# AAA family ATPase from Actinomycetes: a minibinder, variant by variant

Everything below, structures and outcomes alike, is computed; nothing here was measured in an assay.

Target, AAA family ATPase: MTACALMLIGGGSGVGKTTVAWEVSVLLKERSTAHCLIEGDFMDQIHPAPADDPQRAAITERNTAAVWANYAALGQRRLIYTNTMSILDGPMIRRAMGGGEIHTTHVLLTAEESTVRARLARREIGSQLAPHIASSLRNARLLDRDAPTGTVRVPTDDRPVREIAHDVLRAAGW

Starting binder: QSLFDDDLADLVVRMHARAQEFQQELRDQGFPLDGDGRMSREEFRRMARDAFSPFRNADLVEAFTNILIRQYTFAR

Modelled complex:
């Protein structure tokens, strides 16, 4: 029996998706719990977008399937997947994992507007900061509105990353 | 067309794995993504490009490098 588990970590830019995912991985390593991590931003880097795949959904699914196939061949059963919109992409990621019995946890990381502004300002220089903040806040509203039933929301403001990662692990039951 | 798709997927698999190795190496050396920004942006870009130096797809190397740069907090 080879049931798999999927943890989807989503949220707008500046909420700390990558940092939290890496800390979750650290906690799992400390517990000797086998897992793997895919960062969704690496799965769709093609320009221009294919004419028949303008949202890059098909190329993302294909590349994710290729990465997962290698991990699954080594016996991995637990996948952490990160991307801004990941909690809306569950069906696509489950297809990439080959379908079947996959227990999926949806985690939406959140932060207040002021925190998002501060975090993005520390990473970005120049005139693109304001549009990036606006896009991040818009995506946060869209994700909050459209999150699947049962999505666990984890605030990231003024909390140690390790505490946040513990909340994420508790949501998944890993 | 399928040949090109297979080549891209293999490259993405390998570069994604290399990116994660690089991220782990940084954490092991005391440069976590959310650190105090002890490394300059230009130094980080050079290190990331060097990490991808075995790969000859320049556009993909640049794209992956930019993803890593967006995740890191740099020195002022």
């Amino acid at each position: 029996m080879t049931a798999c588990a999927l943890m989807l970590i989503g949220g707008g830019s500046g909420v700390g998706k990558t940092t939290v995912a890496w800390e979750v991985s650290v906690l799992l390593k400390e517990r000797s719990t086998a897992h793997c991590l895919i960062e969704g931003d690496f799965m769709d880097q093609i320009h221009p977008a294919p004419a028949d795949d303008p949202q890059r959904a098909a190329i993302t699914e294909r590349n994710t399937a290729a990465v997962w196939a290698n991990y699954a061949a080594l016996g991995q059963r637990r996948l952490i997947y990160t991307n801004t919109m990941s909690i809306l992409d569950g069906p696509m990621i489950r297809r990439a994992m080959g379908g079947g019995e996959i227990h999926t946890t949806h985690v939406l990381l959140t932060a207040e507007e002021s925190t998002v502004r501060a975090r993005l300002a520390r990473r970005e220089i120049g005139s693109q900061l304001a549009p990036h903040i606006a896009s991040s806040l818009r995506n946060a509203r869209l994700l909050d509105r459209d999150a699947p039933t049962g999505t666990v929301r984890v605030p990231t403001d003024d909390r140690p990353v390790r505490e946040i990662a513990h909340d994420v692990l508790r949501a998944a039951g890993w | 067309q399928s040949l090109f798709d297979d080549d891209l997927a293999d490259l993405v698999v390998r570069m994604h794995a290399r990116a994660q190795e690089f991220q782990q190496e940084l954490r092991d050396q005391g440069f976590p993504l959310d650190g105090d920004g002890r490394m300059s942006r230009e130094e980080f870009r050079r290190m990331a490009r060097d990490a991808f130096s075995p790969f000859r797809n320049a556009d993909l190397v640049e794209a992956f490098t930019n993803i890593l740069i967006r995740q890191y907090t740099f020195a002022r």

## Q23R and R76H

Problem: The binder's helix 1 takes Q23R, while R76H changes its C-terminal loop. Does the pair help?

Solution: Yes, this variant is predicted to boost binding and becomes the running best. Gln23 lies against the target's Trp22 and hydrogen-bonds to its Glu39; Arg23 keeps the Trp22 contact and forms a salt bridge with Glu39. Position 76 makes only marginal contact either way. A positive charge probably suits acidic Glu39, though the mutations are not tested separately.

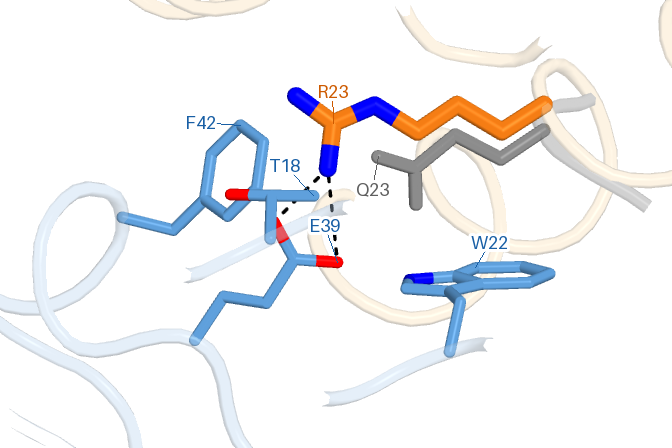
Q23R with target residues Thr18, Trp22, Glu39 and Phe42; old side chain gray, new one orange, target blue. Each close-up shows one of several predicted models, with close polar atoms joined by dashes; the description keeps to bonds found in a majority of the models.

## Q20M, R27L, A63S and I67V

Problem: Q20M and R27L fall on helix 1, A63S and I67V on helix 3. What do four mutations together do?

Solution: Almost nothing: the variant matches the running best in silico, which stays as it was. Gln20 touches Trp22 and hydrogen-bonds to the backbone of Leu37; Met20 gives up that bond and packs against Trp22, Glu39 and Phe42. Arg27 trades a salt bridge with Glu23 for leucine's contact with Trp22. Ser63 still meets Gln45, and Val67 still meets Asp41, Phe42 and Gln45. Perhaps the new nonpolar contacts offset the lost polar ones.

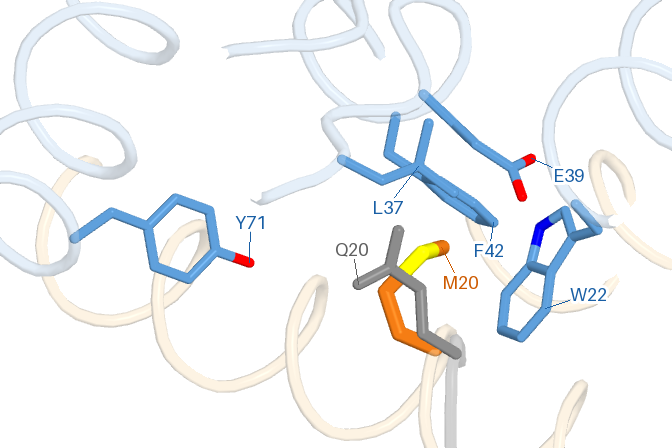
Q20M with target residues Trp22, Leu37, Glu39, Phe42 and Tyr71.

## Q24D, F64S and H76V

Problem: Q24D is on helix 1, F64S on helix 3 and H76V in the C-terminal loop. Can the interface absorb them?

Solution: The variant underperforms the running best by a wide margin in silico, and the model offers no reliable placement for the new side chains. Before, Gln24 rests on Trp22, Phe64 packs against Phe42 and Gln45, and His76 only grazes Ile125. Small, polar serine likely cannot replace phenylalanine's contact with Phe42, but the trial does not isolate F64S.

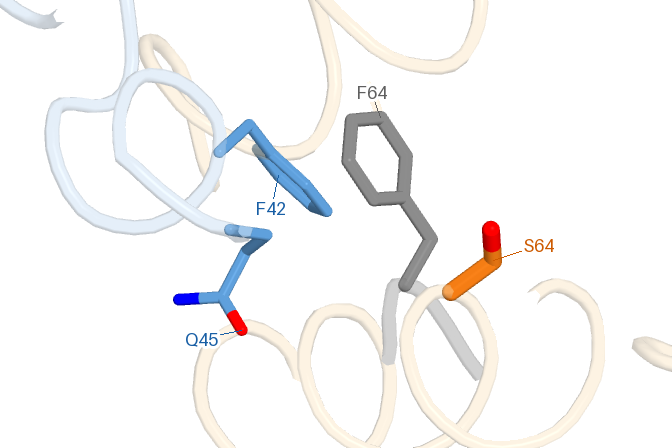
F64S laid onto the earlier design's pose, with target residues Phe42 and Gln45.

## R27F, R70K and T73D

Problem: R27F changes helix 1, R70K helix 3 and T73D the loop after it. One of these, R70K, preserves charge. How does the set fare?

Solution: It is predicted to diminish binding severely, so the running best stands. Arg27 had a salt bridge with Glu23, Arg70 had one with Asp41, and Thr73 sat at the fringe of Arg122 and Arg123. The variant's own contacts cannot be read with confidence. Losing the charge at 27 is a weak explanation, since R27L did no net harm in its own group; the cause stays open.

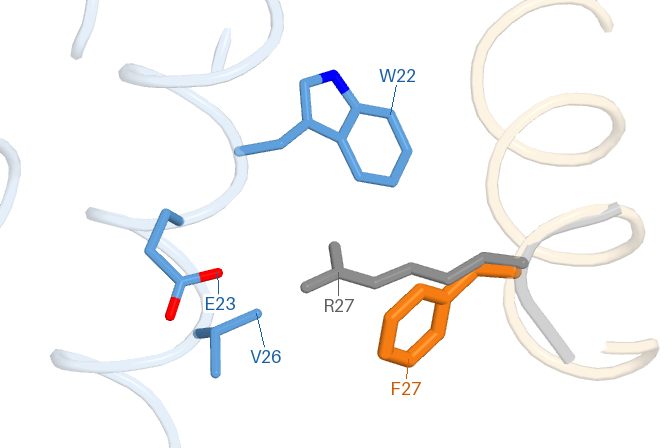
R27F laid onto the earlier design's pose, with target residues Trp22, Glu23 and Val26.

## V13A, Q20M, A63R and H76R

Problem: V13A and Q20M sit on helix 1, A63R on helix 3, and H76R restores the starting residue in the C-terminal loop. Better or worse?

Solution: Better. The variant outperforms in silico and becomes the running best. Ala13 keeps valine's contacts with Ala66 and Val67, and Arg63 still packs on Gln45. Met20 swaps the hydrogen bond to Leu37's backbone for packing on Trp22, Glu39 and Phe42. Where His76 only brushed Ile125, Arg76 packs on it and hydrogen-bonds to the backbones of Ala121 and Arg122. Those added polar contacts may contribute, but no single mutation can claim the gain.

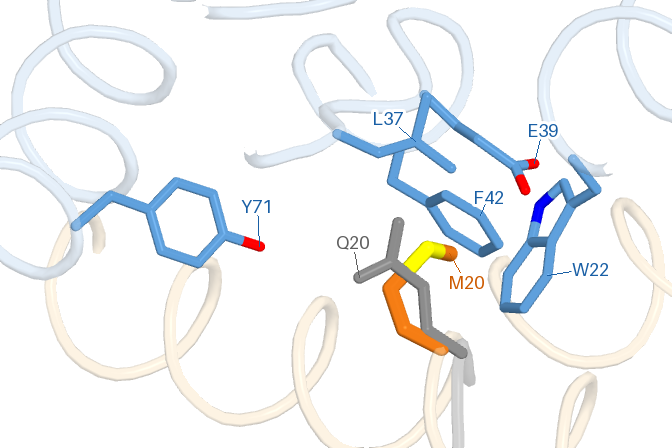
Q20M with target residues Trp22, Leu37, Glu39, Phe42 and Tyr71.

## D5K, A19G and M20I

Problem: All three mutations lie on helix 1. What follows from reversing a charge at 5, trimming 19 and reshaping 20?

Solution: Predicted binding drops sharply, and the running best is kept. Asp5 packs on Arg62, Ala19 on Phe42, and Met20 on Trp22, Glu39 and Phe42; none of the replacements has a dependable modelled position. Lysine at 5 would put positive charge near Arg62, a plausible source of repulsion, although the other two mutations may matter as much.

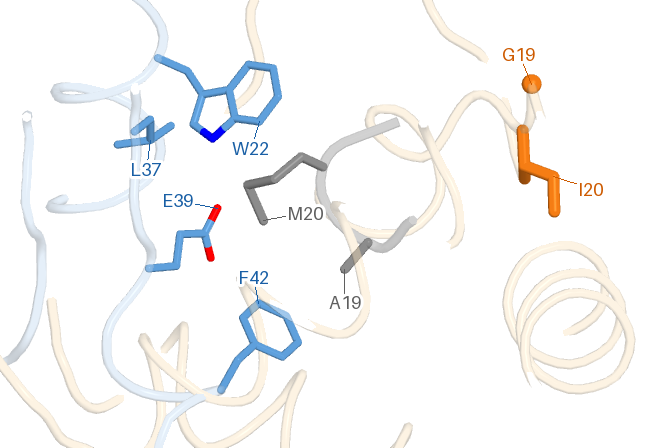
M20I and A19G laid onto the earlier design's pose, with target residues Trp22, Leu37, Glu39 and Phe42.

## M20F, R70D and T73Q

Problem: M20F brings an aromatic ring to helix 1, R70D reverses a charge on helix 3, and T73Q lengthens a loop side chain. What is the result?

Solution: The variant underperforms badly in silico and is set aside. Phe20 touches Trp22, Leu37 and Glu39 but loses methionine's contact with Phe42. Arg70's salt bridge with Asp41 disappears, leaving Asp70 with a backbone hydrogen bond to Arg123. Residue 73 packs on Arg122 throughout. Placing an acid near acidic Asp41 is a likely liability, though M20F could share the blame.

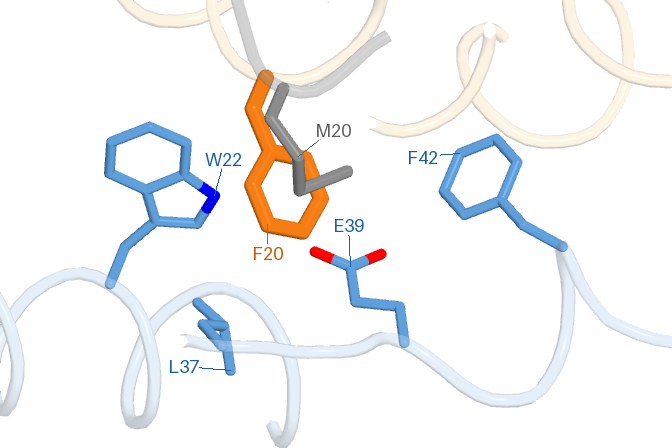
M20F with target residues Trp22, Leu37, Glu39 and Phe42.

## A13F, A19S and D34Q

Problem: A13F and A19S change helix 1; D34Q changes the loop after it. Does more side chain mean more binding?

Solution: Not here: the variant is predicted to diminish binding by a large amount. Phe13 leaves Ala66 but reaches Val67, Asn70 and Tyr71. Ser19 stays against Phe42, and Gln34 gains hydrogen bonds to Thr19 and Arg123 where Asp34 hardly met Thr19. Meanwhile Arg23 no longer packs on Thr18 or Glu39. Phenylalanine may simply be too bulky where alanine fits, a cost that new contacts would not reveal.

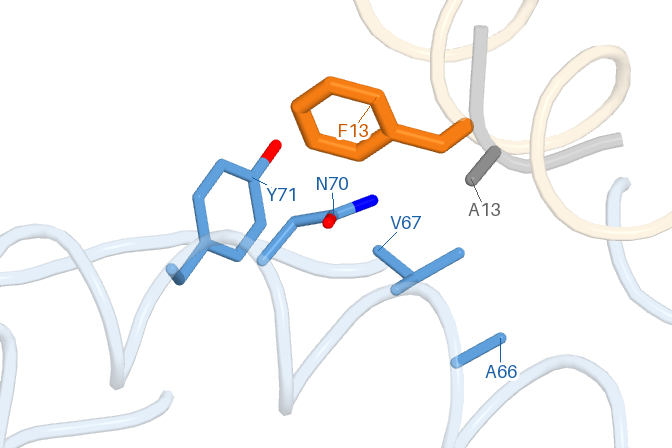
A13F with target residues Ala66, Val67, Asn70 and Tyr71.

## A13V, M20Q and R63N

Problem: A13V and M20Q return two helix 1 positions to their starting residues, while R63N shortens a helix 3 side chain. Is anything lost?

Solution: Yes, the variant underperforms in silico, and the running best remains. Val13 has the same partners as Ala13, and Asn63 still packs on Gln45. Gln20 recovers a hydrogen bond to Leu37's backbone and adds one to Glu39, but loses methionine's packing on Trp22, Glu39 and Phe42. That lost nonpolar contact is one possible reason; the three mutations remain entangled.

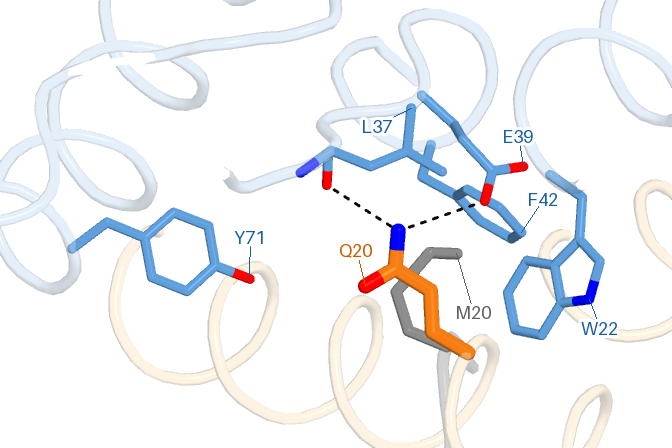
M20Q with target residues Trp22, Leu37, Glu39, Phe42 and Tyr71.

## M20H, F64W and I67H

Problem: M20H is on helix 1; F64W and I67H are on helix 3. Will these larger or more polar rings be accepted?

Solution: The prediction is a steep loss, with no trustworthy arrangement for the new residues. They replace Met20, which packs on Trp22, Glu39 and Phe42; Phe64, on Phe42 and Gln45; and Ile67, on Asp41, Phe42 and Gln45. Polar histidines probably serve poorly in place of nonpolar side chains beside Phe42, but F64W is not cleared either.

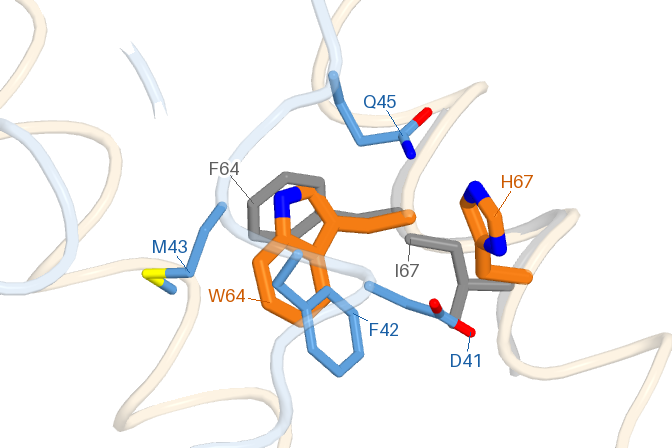
I67H and F64W laid onto the earlier design's pose, with target residues Asp41, Phe42, Met43 and Gln45.

## A13G and I67M

Problem: A13G strips a helix 1 side chain to hydrogen, and I67M exchanges one nonpolar residue for another on helix 3. How much changes?

Solution: A great deal: this variant falls far below the running best in silico. Gly13 loses alanine's contact with Ala66 and scarcely meets Val67. Met67 retains isoleucine's contacts with Asp41, Phe42 and Gln45. The missing methyl group at 13 may hurt, but I67M cannot be ruled out just because its contact partners persist.

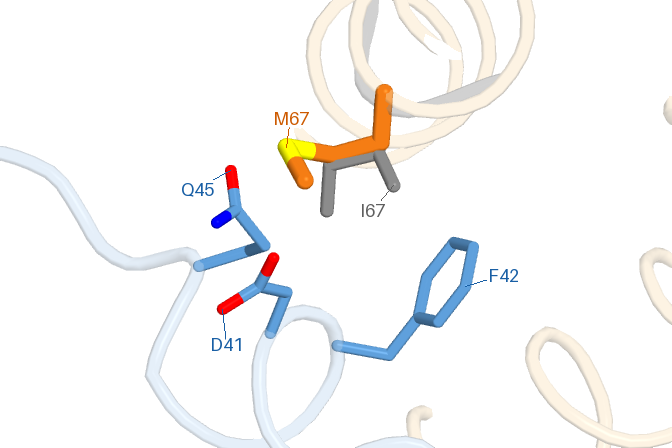
I67M with target residues Asp41, Phe42 and Gln45.

## R27L, L33N and R70M

Problem: R27L changes helix 1, L33N the following loop and R70M helix 3. Can the binder spare two positive charges?

Solution: Apparently so: predicted binding is essentially unchanged, and the running best stays put. Arg27 sits near like-charged Lys29, whereas Leu27 packs on Trp22. Asn33 mostly loses leucine's contact with Trp22, and Met70 loses the salt bridge with Asp41. Relief from repulsion at 27 may balance losses elsewhere.

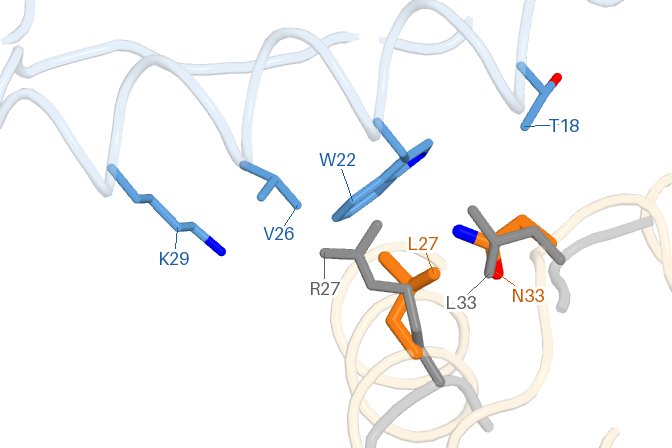
R27L and L33N with target residues Thr18, Trp22, Val26 and Lys29.

## F4Y, R23K and I67V

Problem: F4Y is near the N-terminus, R23K on helix 1 and I67V on helix 3. Do three conservative mutations matter?

Solution: They do; the variant is predicted to boost binding and is the new running best. Residue 4 has no lasting target contact before or after. Lys23 keeps the Glu39 salt bridge and Trp22 packing but loses contact with Thr18. Val67 retains Asp41, Phe42 and Gln45. Elsewhere, Arg41 gains a hydrogen bond to Arg123's backbone, while Met20 loses Trp22. These mixed changes do not clearly explain the gain.

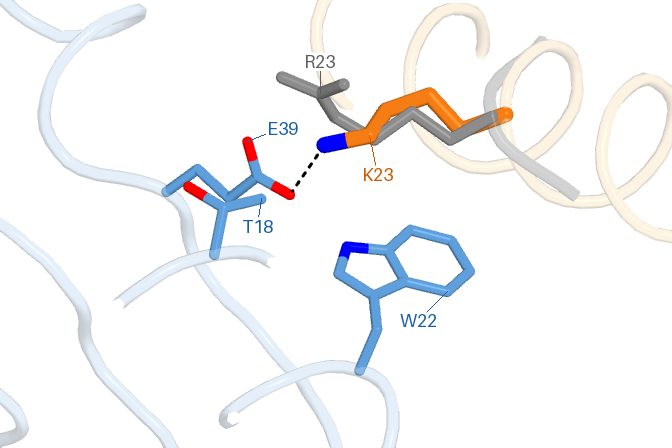
R23K with target residues Thr18, Trp22 and Glu39.

## H16L and R41M

Problem: H16L on helix 1 and R41M on helix 2 both replace polar side chains with nonpolar ones. Is that a fair trade?

Solution: No, predicted binding falls heavily. His16 packs on Ile38, Phe42 and Met43 and hydrogen-bonds to Glu39's backbone; Arg41 hydrogen-bonds to Arg123's backbone. The variant's pose is too uncertain to interpret. Neither new side chain can form hydrogen bonds, which probably matters, but the two losses are not separated.

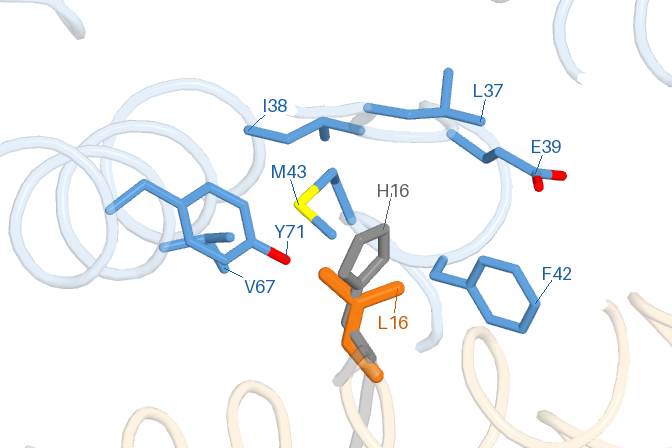
H16L with target residues Leu37, Ile38, Glu39, Phe42, Met43, Val67 and Tyr71.

## Q24N and D34G

Problem: Q24N shortens a helix 1 side chain, and D34G removes one from the next loop. Are these positions essential?

Solution: It seems not, at least for these mutations: the variant ties with the running best in silico. Asn24 stays on Trp22 but loses glutamine's hydrogen bond to Lys29, and Gly34 gives up aspartate's contact with Thr19. Arg27 also loses its Glu23 salt bridge, while Met20 regains Trp22. The lost contacts may be worth little, or be offset by such gains.

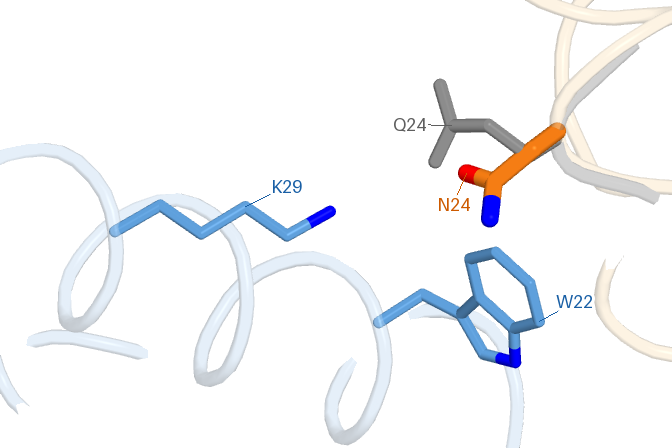
Q24N with target residues Trp22 and Lys29.

## A9M, Q24L, R63S and Y72F

Problem: A9M and Q24L are on helix 1, R63S on helix 3 and Y72F in the loop beyond. Does this mostly nonpolar shift help?

Solution: It is predicted to weaken binding greatly, so the running best is retained. Ala9 barely meets Arg62, Asn63 and Ala66; Met9 packs on Ile59, Arg62 and Asn63. Leu24 keeps Trp22 but not the Lys29 hydrogen bond, Ser63 keeps Gln45 but not His47, and residue 72 stays peripheral to Arg123. Methionine may crowd a spot suited to alanine, though the grouping leaves this unproven.

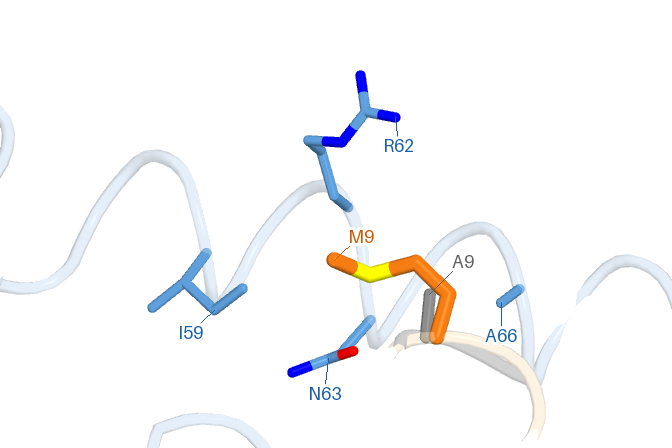
A9M with target residues Ile59, Arg62, Asn63 and Ala66.

## The overall best

The best design is the one carrying F4Y, R23K and I67V on top of the earlier gains. It is predicted to bind far better than the start.

Final binder: QSLYDDDLADLVARMHARAMEFKQELRDQGFPLDGDGRMSREEFRRMARDAFSPFRNADLVERFTNVLIRQYTFAR

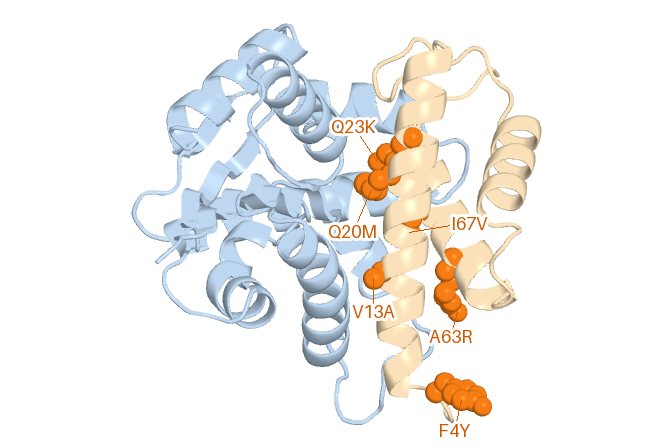
The whole final complex, target pale blue and binder pale orange, with side chains that differ from the start as orange spheres.

## What this target wants from a binder

The predictions favor a helix 1 that is small at 13, where alanine does well and glycine, valine and phenylalanine all appear in weaker variants. Position 20 favors flexible, nonpolar methionine near Phe42, and position 23 a positive charge facing Glu39. His16 joins packing with a hydrogen bond, so it is best kept, as is Arg41, though they were only changed together.

On helix 3, Phe64 and a compact branched residue at 67, valine or isoleucine, cover Phe42 and Gln45. Arg63 reaches Gln45 and His47 and appears in the best design, but its own share is unknown. Arginine at 76 can reach the Ala121 backbone.

Positions 27 and 34 look more forgiving, but not of every change: R27F and D34Q both came in poor variants. The predictions advise against acid at 70 near Asp41, lysine at 5 near Arg62, and added bulk at 9 or 13. Because most mutations were tested in groups, these are leads to test singly, not settled rules.